# Mutating a minibinder against a Frankia acyl-CoA thioesterase domain-containing protein

The target is an acyl-CoA thioesterase domain-containing protein from Frankia.

Target sequence: MGTQSAETTDARAGEAPKQRASTQDQVDAVPVPGQCTLSELLAVLDLGGDVPPVPARCLPSTHGGVLGAQLLGQQIVLAERMTPNKITHSLQTVFMRPGDCRQPVWIDVERLAHGRSIDSLALTFRQDSLQICRADVMLRSPEPDFLRLRSTESDFLGPQHASP

Starting binder sequence: MPIRVSPEPSDNPSVRRYRVTHEGRDRILVLVRLSPGYWLVYWEPDEDGVRPGLVVLEGEDVEAILDRLAR

Predicted complex (target, then binder):
């Protein structure tokens, strides 16, 4: 709600006007989402262990499931840790189950391809025996210009774009 | 309604903070660099509590990300 997702091209987002406590929430209450601080966010990106399966903590969420954006961030951080000379070029993730944000996730890593310019990884996030999501990450070398033509003139003409 | 964006101080070089003013409300937008082309973005808590607006955005240019969010 109050999100600024552009339902119609950039409608002003509805802001969350206020919060109030619910009486039923005192009994075994599910943690209220939105209490995340920057420190907590950075902590879940600071993945443990160097050897898969790698453990990771989860941020709290309203529905108790694991936040998708958290998982995407962890995928990028881990993929680059496992591939120190390349940077993330593309990321494709399939979300299979909501998971439980009160439990850690465990991340398996499989290197599908290793090349001079491109690596591909498959990351599998699980809790116990259940897969939460699977990601395919392509990483690319930032400077693979060994076929540089020193005598070539750089094209200086950069394309311009105008958004009407 | 125009949206105004101005930088705010940050102690962490991988973290950028911006004050976003829209319709008389100020909110702090936080961008955490995950890699050269990817950012994790969320809104700091306001007086009504924190809302999970956490997303991952692709882009090397913070200004383009801010323009997209300001629209």
């Amino acid at each position: 709600m109050g999100t600024q997702s552009a339902e119609t091209t950039d409608a002003r987002a509805g802001e969350a006007p206020k919060q109030r406590a619910s009486t039923q929430d005192q009994v075994d209450a599910v943690p209220v989402p939105g209490q995340c601080t920057l420190s907590e966010l950075l902590a879940v990106l600071d993945l443990g262990g160097d050897v898969p399966p790698v453990p990771a903590r989860c941020l709290p969420s309203t529905h108790g499931g694991v936040l998708g954006a958290q998982l995407l961030g962890q995928q990028i951080v881990l993929a680059e840790r496992m591939t120190p000379n390349k940077i993330t070029h593309s990321l494709q993730t399939v979300f299979m189950r909501p998971g439980d944000c009160r439990q850690p996730v465990w991340i398996d890593v499989e290197r599908l391809a290793h090349g001079r310019s491109i690596d591909s990884l498959a990351l599998t996030f699980r809790q116990d025996s259940l897969q939460i999501c699977r990601a395919d990450v392509m990483l690319r070398s930032p400077e693979p210009d060994f076929l540089r033509l020193r005598s070539t003139e750089s094209d200086f003409l950069g394309p311009q774009h105008a958004s009407p | 309604m125009p949206i105004r964006v101005s930088p705010e101080p940050s102690d962490n070089p991988s973290v950028r903070r911006y004050r976003v003013t829209h319709e008389g409300r100020d909110r702090i937008l936080v961008l955490v660099r995950l890699s050269p082309g990817y950012w994790l973005v969320y809104w700091e808590p306001d007086e009504d509590g924190v809302r999970p607006g956490l997303v991952v955005l692709e882009g090397e240019d913070v200004e383009a990300i801010l323009d997209r969010l300001a629209r």

All structures and binding effects described here come from computation rather than experiment.

1. The first round mutates the starting binder's Ser35 to His and Val56 to Arg. The pair is predicted to be strongly deleterious. Ser35 only grazes the target, whereas Val56, on strand 5, rests against target helix residues Ala69 and Leu72. The variant has no reliable pose, perhaps because a long, charged arginine suits that nonpolar patch poorly.

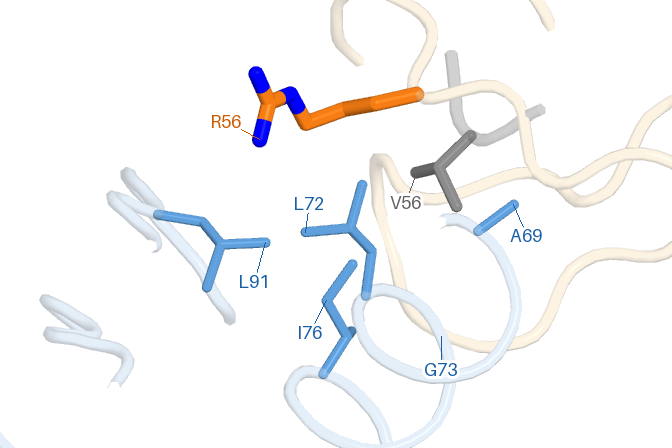
Val56 to Arg, with the old side chain gray, the new one orange, and target residues including Ala69 and Leu72 blue. Here and below, any dashes link polar atoms that lie close in one sampled model; only those that persist from model to model count as bonds in the text.

2. Again from the starting design, Pro36 to Lys, Asp48 to Val, Leu54 to Phe and Val56 to Arg give a large predicted loss. Originally, Pro36 contacts target Ile87, Leu54 contacts target Leu41 and Ala69, and Asp48 has no stable partner. This variant cannot be placed with confidence either. Arg56 is a shared suspect, though it is never tested alone.

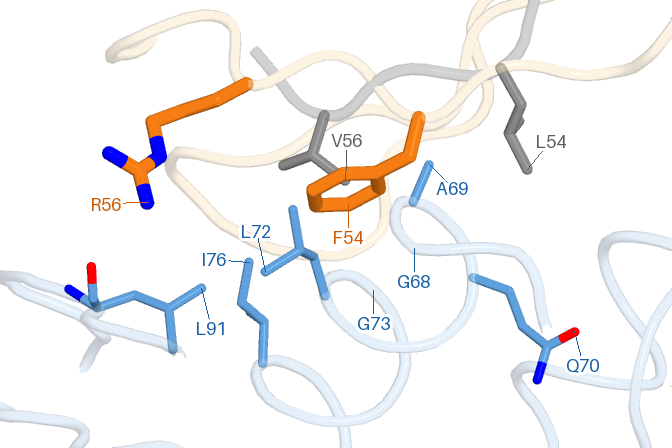
Leu54 to Phe and Val56 to Arg near target Ala69, Leu72 and Ile76.

3. Mutating Leu40 to Gly and Tyr42 to Glu on binder strand 4 is predicted to be highly deleterious. Both original side chains cover target Leu41, and Tyr42 also reaches target Leu38. No dependable pose emerges, plausibly because glycine removes hydrophobic surface and glutamate puts a charge beside the leucines.

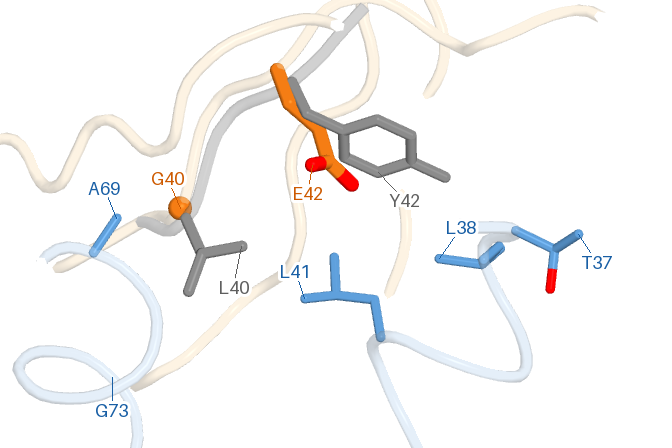
Leu40 to Gly and Tyr42 to Glu beside target Leu38 and Leu41.

4. Tyr38 to Trp and Pro52 to Gln bring a predicted gain, and both are carried forward. On strand 4, Trp38 keeps tyrosine's contacts with target Ile76 and Thr88, extends to Leu91 and hydrogen bonds to the Thr88 backbone. Where loop residue Pro52 only brushed the target, Gln52 lies against target Gln35 and Cys36 and hydrogen bonds to the Cys36 backbone. The pose shifts, and binder Leu40 reaches target Ala69. The larger ring, the new amide or both may be responsible.

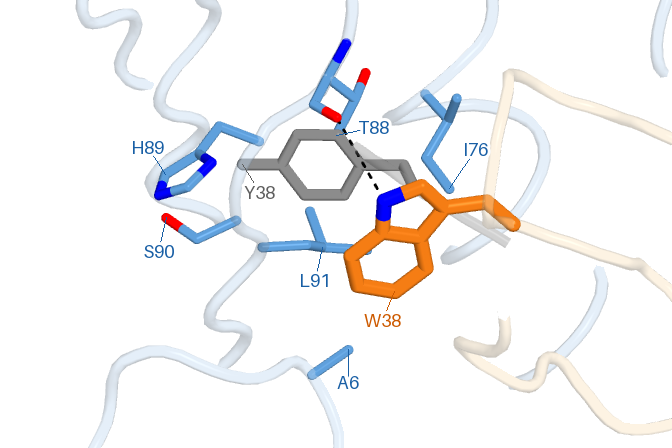
Tyr38 to Trp with target Ile76, Thr88 and Leu91.

5. In this new background, Pro36 to Gly and Trp38 to Arg cause a large predicted loss. The replaced residues contact target Ile87, Ile76, Thr88 and Leu91, and the variant finds no convincing pose. Exchanging two rings for a flexible glycine and a charged chain probably undermines that packing.

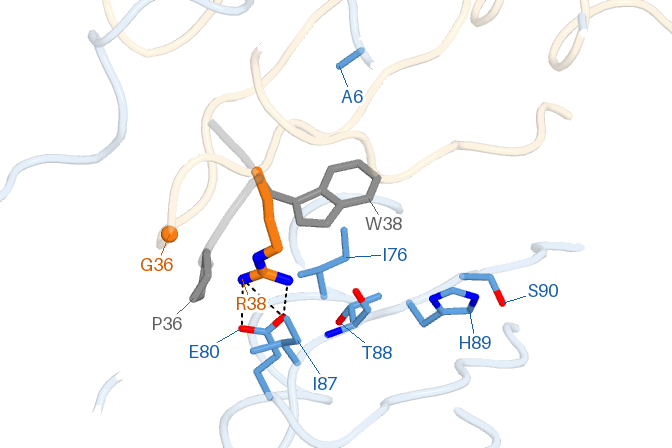
Pro36 to Gly and Trp38 to Arg near target Ile76, Ile87 and Thr88.

6. This round combines Pro36 to Val, Tyr42 to Ser, Val50 to Phe and Glu58 to Leu, and is predicted to be strongly deleterious. Val36 still meets target Ile87, and positions 50 and 58 remain peripheral. Tyr42 had covered target Leu41 and hydrogen bonded to the target Leu38 backbone, while serine scarcely reaches Leu41. That may be the main cost, despite new packing by binder Val32, Leu40 and Pro45 in a shifted pose.

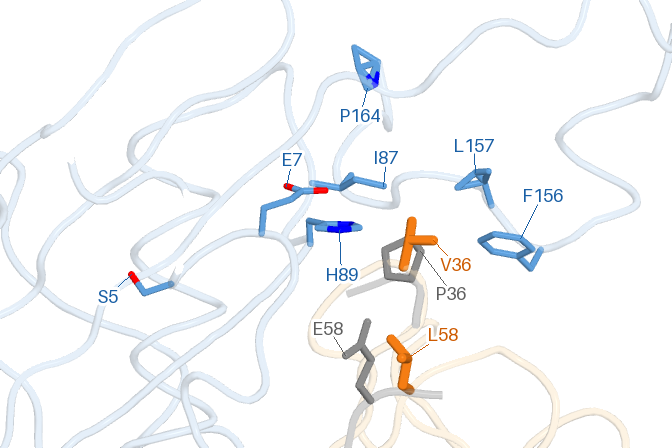
Pro36 to Val and Glu58 to Leu with target Ile87 and His89.

7. Leu34 to Gln, Pro36 to Arg, Arg51 to Lys and Arg68 to Lys produce a large predicted loss. Leu34, on strand 3, sits against target Leu45, Gly73 and Ile76, whereas positions 51 and 68 make little or no contact. With no trustworthy pose the cause is uncertain, but polar groups at the nonpolar contacts of positions 34 and 36 seem likeliest.

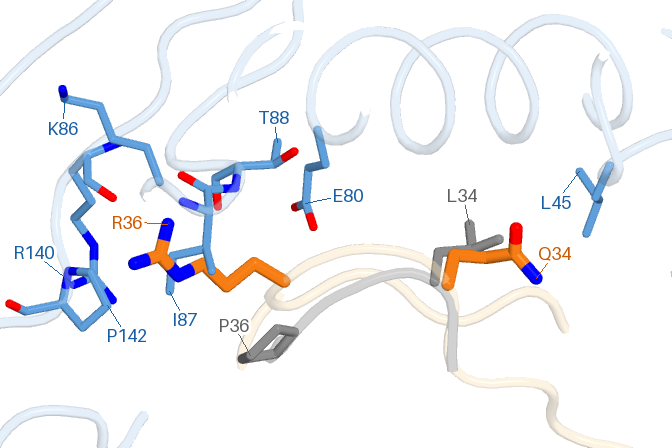
Leu34 to Gln and Pro36 to Arg near target Leu45, Glu80 and Ile87.

8. Trp38 to Asn with Gly59 to Ala is predicted to be severely deleterious. Loop residue Gly59 has no lasting target contact, so suspicion falls on asparagine, which is probably too small and polar to replace tryptophan over target Ile76 and Leu91. No clear pose results.

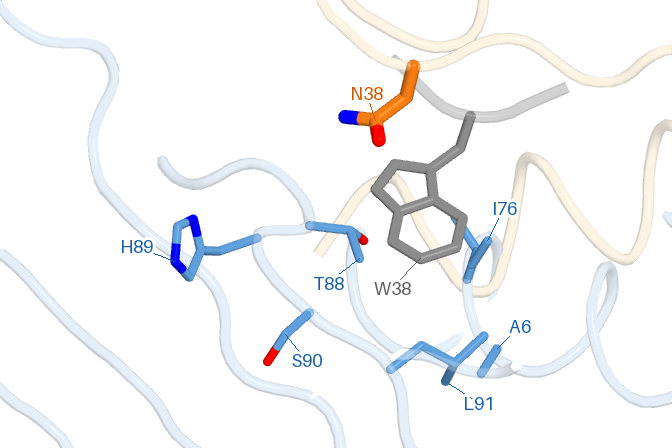
Trp38 to Asn beside target Ile76, Thr88 and Leu91.

9. For Trp38 to His and Tyr42 to Met, the predicted loss is large. His38 retains target Ile76 and Thr88 but not Leu91, and Met42 retains target Leu41. Both hydrogen bonds from these positions to the target backbone vanish, however, and binder Pro36 and Val56 lose their packing as the pose shifts. Keeping only some of the large aromatics' contacts appears insufficient.

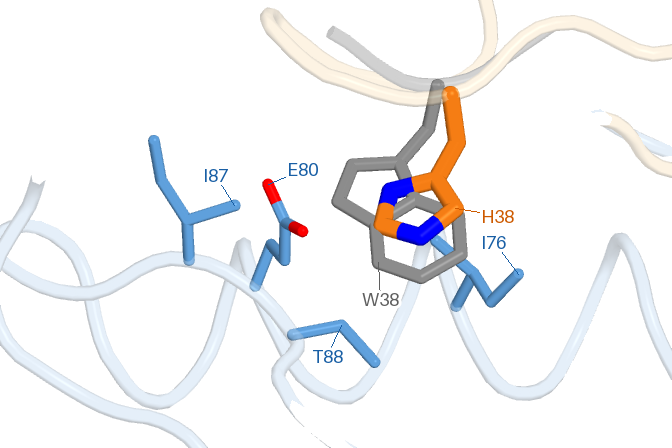
Trp38 to His with target Ile76, Glu80, Ile87 and Thr88.

10. Two binder loop mutations, Gln52 to Phe and Leu54 to Ser, are together predicted to be highly deleterious. Phenylalanine has no amide to offer the target Cys36 backbone, and serine presents little nonpolar surface to target Ala69. Either could explain why the variant lacks a reliable pose.

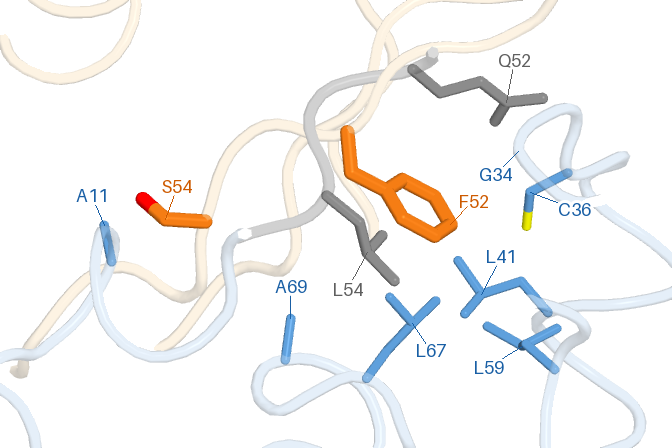
Gln52 to Phe and Leu54 to Ser near target Cys36, Leu41 and Ala69.

11. Ser14 to Arg, Val32 to Ile, Val50 to Arg and Leu57 to Ile are predicted to be beneficial, and all four join the best design so far. On strand 3, Val32 only skimmed target Leu38, Leu41 and Leu42, but isoleucine, one carbon larger, settles against them. Binder Leu40 also trades target Leu41 for Leu45. The other new residues make no steady target contact, so better filling at position 32 is the likely, though not isolated, cause.

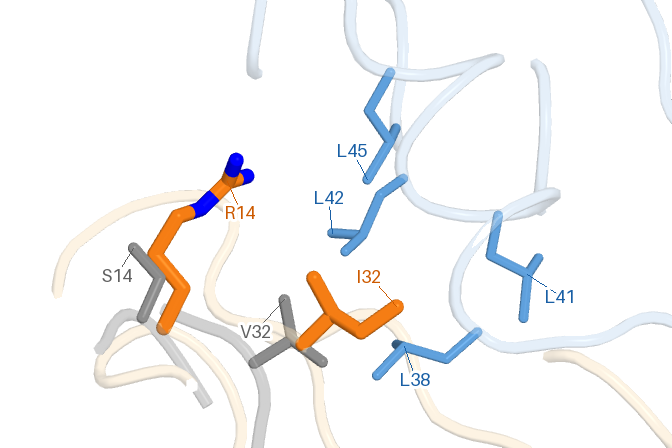
Val32 to Ile and Ser14 to Arg with target Leu38, Leu41, Leu42 and Leu45.

12. Ile32 to Val, Gln52 to Pro, Leu54 to Ala and Glu63 to Asp give a predicted loss against that design. Val32 loosens contact with the target leucines, Pro52 gives up target Gln35 and Cys36, and Ala54 hardly reaches target Ala69. Position 63 stays off the interface. These losses apparently outweigh what the shifted pose adds, including a salt bridge from binder Arg14 to target Asp46.

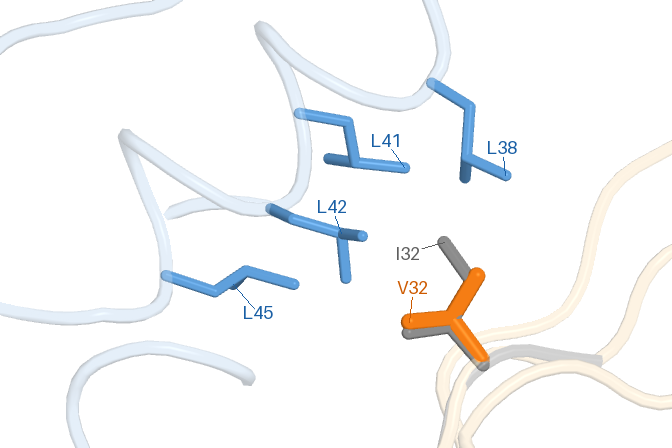
Ile32 to Val beside target Leu38, Leu41, Leu42 and Leu45.

13. Asp46 to Thr and Glu47 to Pro, in a binder loop, are predicted to be neutral and are not kept. The pose shifts, the Thr46 backbone hydrogen bonds to target Gln35, and binder Tyr42 bonds to the target Leu38 backbone, while Pro47 has no steady partner. Extra hydrogen bonds evidently do not guarantee a predicted gain.

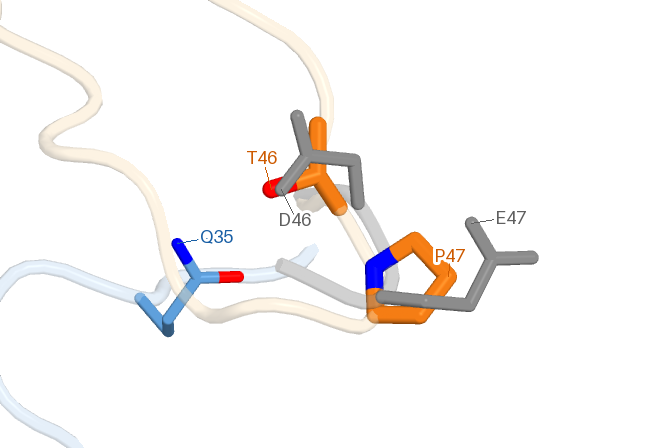
Asp46 to Thr and Glu47 to Pro near target Gln35.

14. Val30 to Ala with Asp67 to Glu is predicted to be deleterious. In a shifted pose, Ala30 on strand 3 meets target Leu38 more fully than valine did, while position 67 remains out of contact. Binder Val15 moves from target Leu38 to Leu42, binder Leu40 moves from target Ala69 to Leu41, and binder Tyr42 hydrogen bonds to the target Cys36 backbone. These exchanges do not clearly explain the result.

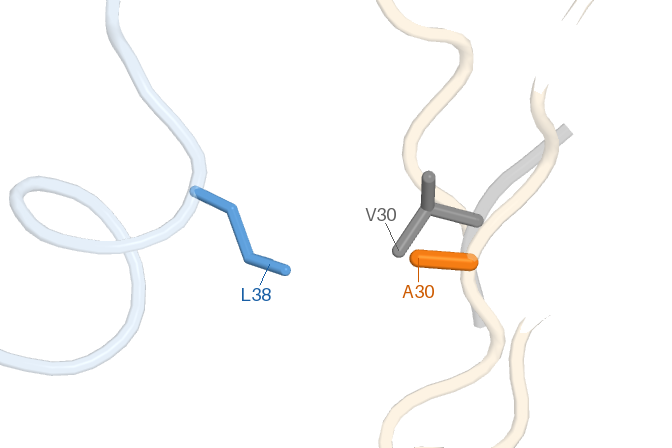
Val30 to Ala with target Leu38.

15. Mutating Leu34 to Val and Glu58 to Gly leads to a predicted loss. The shorter valine keeps target Ile76 but loses Leu45 and Gly73, and binder Leu40 also leaves target Leu45 as the pose moves. Position 58 makes only glancing contact either way, so reduced reach at position 34 is the more plausible cause.

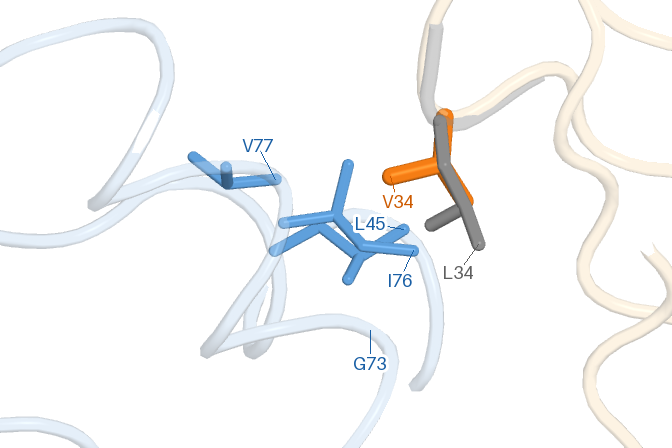
Leu34 to Val beside target Leu45, Gly73, Ile76 and Val77.

16. Leu34 to Val, Pro45 to Met, Glu58 to Leu and Ala64 to Asp are predicted to be strongly deleterious. Val34 holds target Gly73 and Ile76, and the other mutated positions have little or no contact. In the shifted pose, binder positions 34 and 40 again lose target Leu45. Binder Gln52 also loses target Gln35 and its hydrogen bond to Cys36, which may explain the steeper drop.

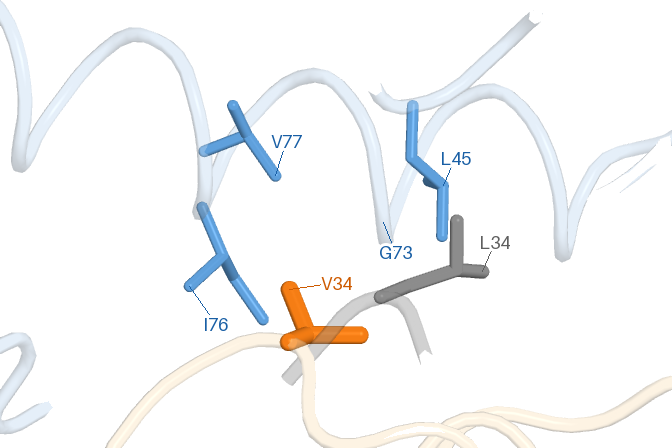
Leu34 to Val with target Leu45, Gly73, Ile76 and Val77.

The best design overall comes from round 11. It carries Ser14 to Arg, Val32 to Ile, Tyr38 to Trp, Val50 to Arg, Pro52 to Gln and Leu57 to Ile, with a confidently modelled interface and a large predicted gain over the start.

Final binder sequence: MPIRVSPEPSDNPRVRRYRVTHEGRDRILVLIRLSPGWWLVYWEPDEDGRRQGLVVIEGEDVEAILDRLAR

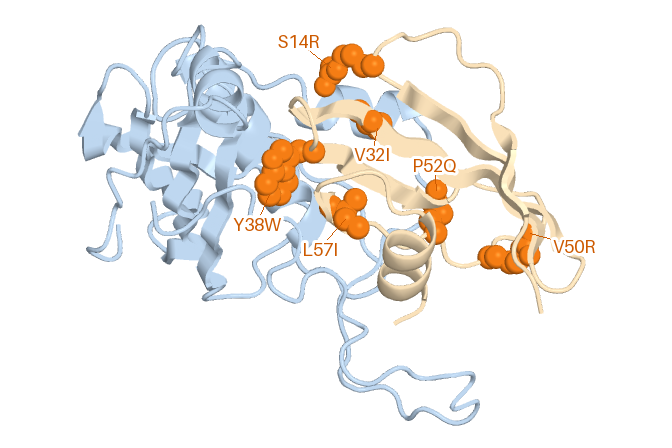
The final complex, with the target pale blue, the binder pale orange and side chains that differ from the start as orange spheres.

The predictions favor a hydrophobic binder sheet laid across the target's helices. Binder Val15, Ile32, Leu34, Leu40, Tyr42 and the loop residue Leu54 together cover target Leu38, Leu41, Leu42 and Leu45, while binder Val56 meets target Ala69 and Leu72. Reach seems to matter: the favored designs have isoleucine at 32 and leucine at 34 rather than valine, and keep the aromatic tyrosine at 42.

Around this core, they favor binder Pro36 against target Ile87, and side chains that both pack and hydrogen bond: binder Trp38 at target Ile76 and Thr88, Gln52 at target Gln35 and Cys36, and Ser35 at target Glu80 and Thr88. Because mutations always came in groups, these individual preferences are inferences. With that caution, the predictions argue against charged or small polar residues on the hydrophobic face, shorter side chains over the target's leucines, and giving up the tryptophan at 38.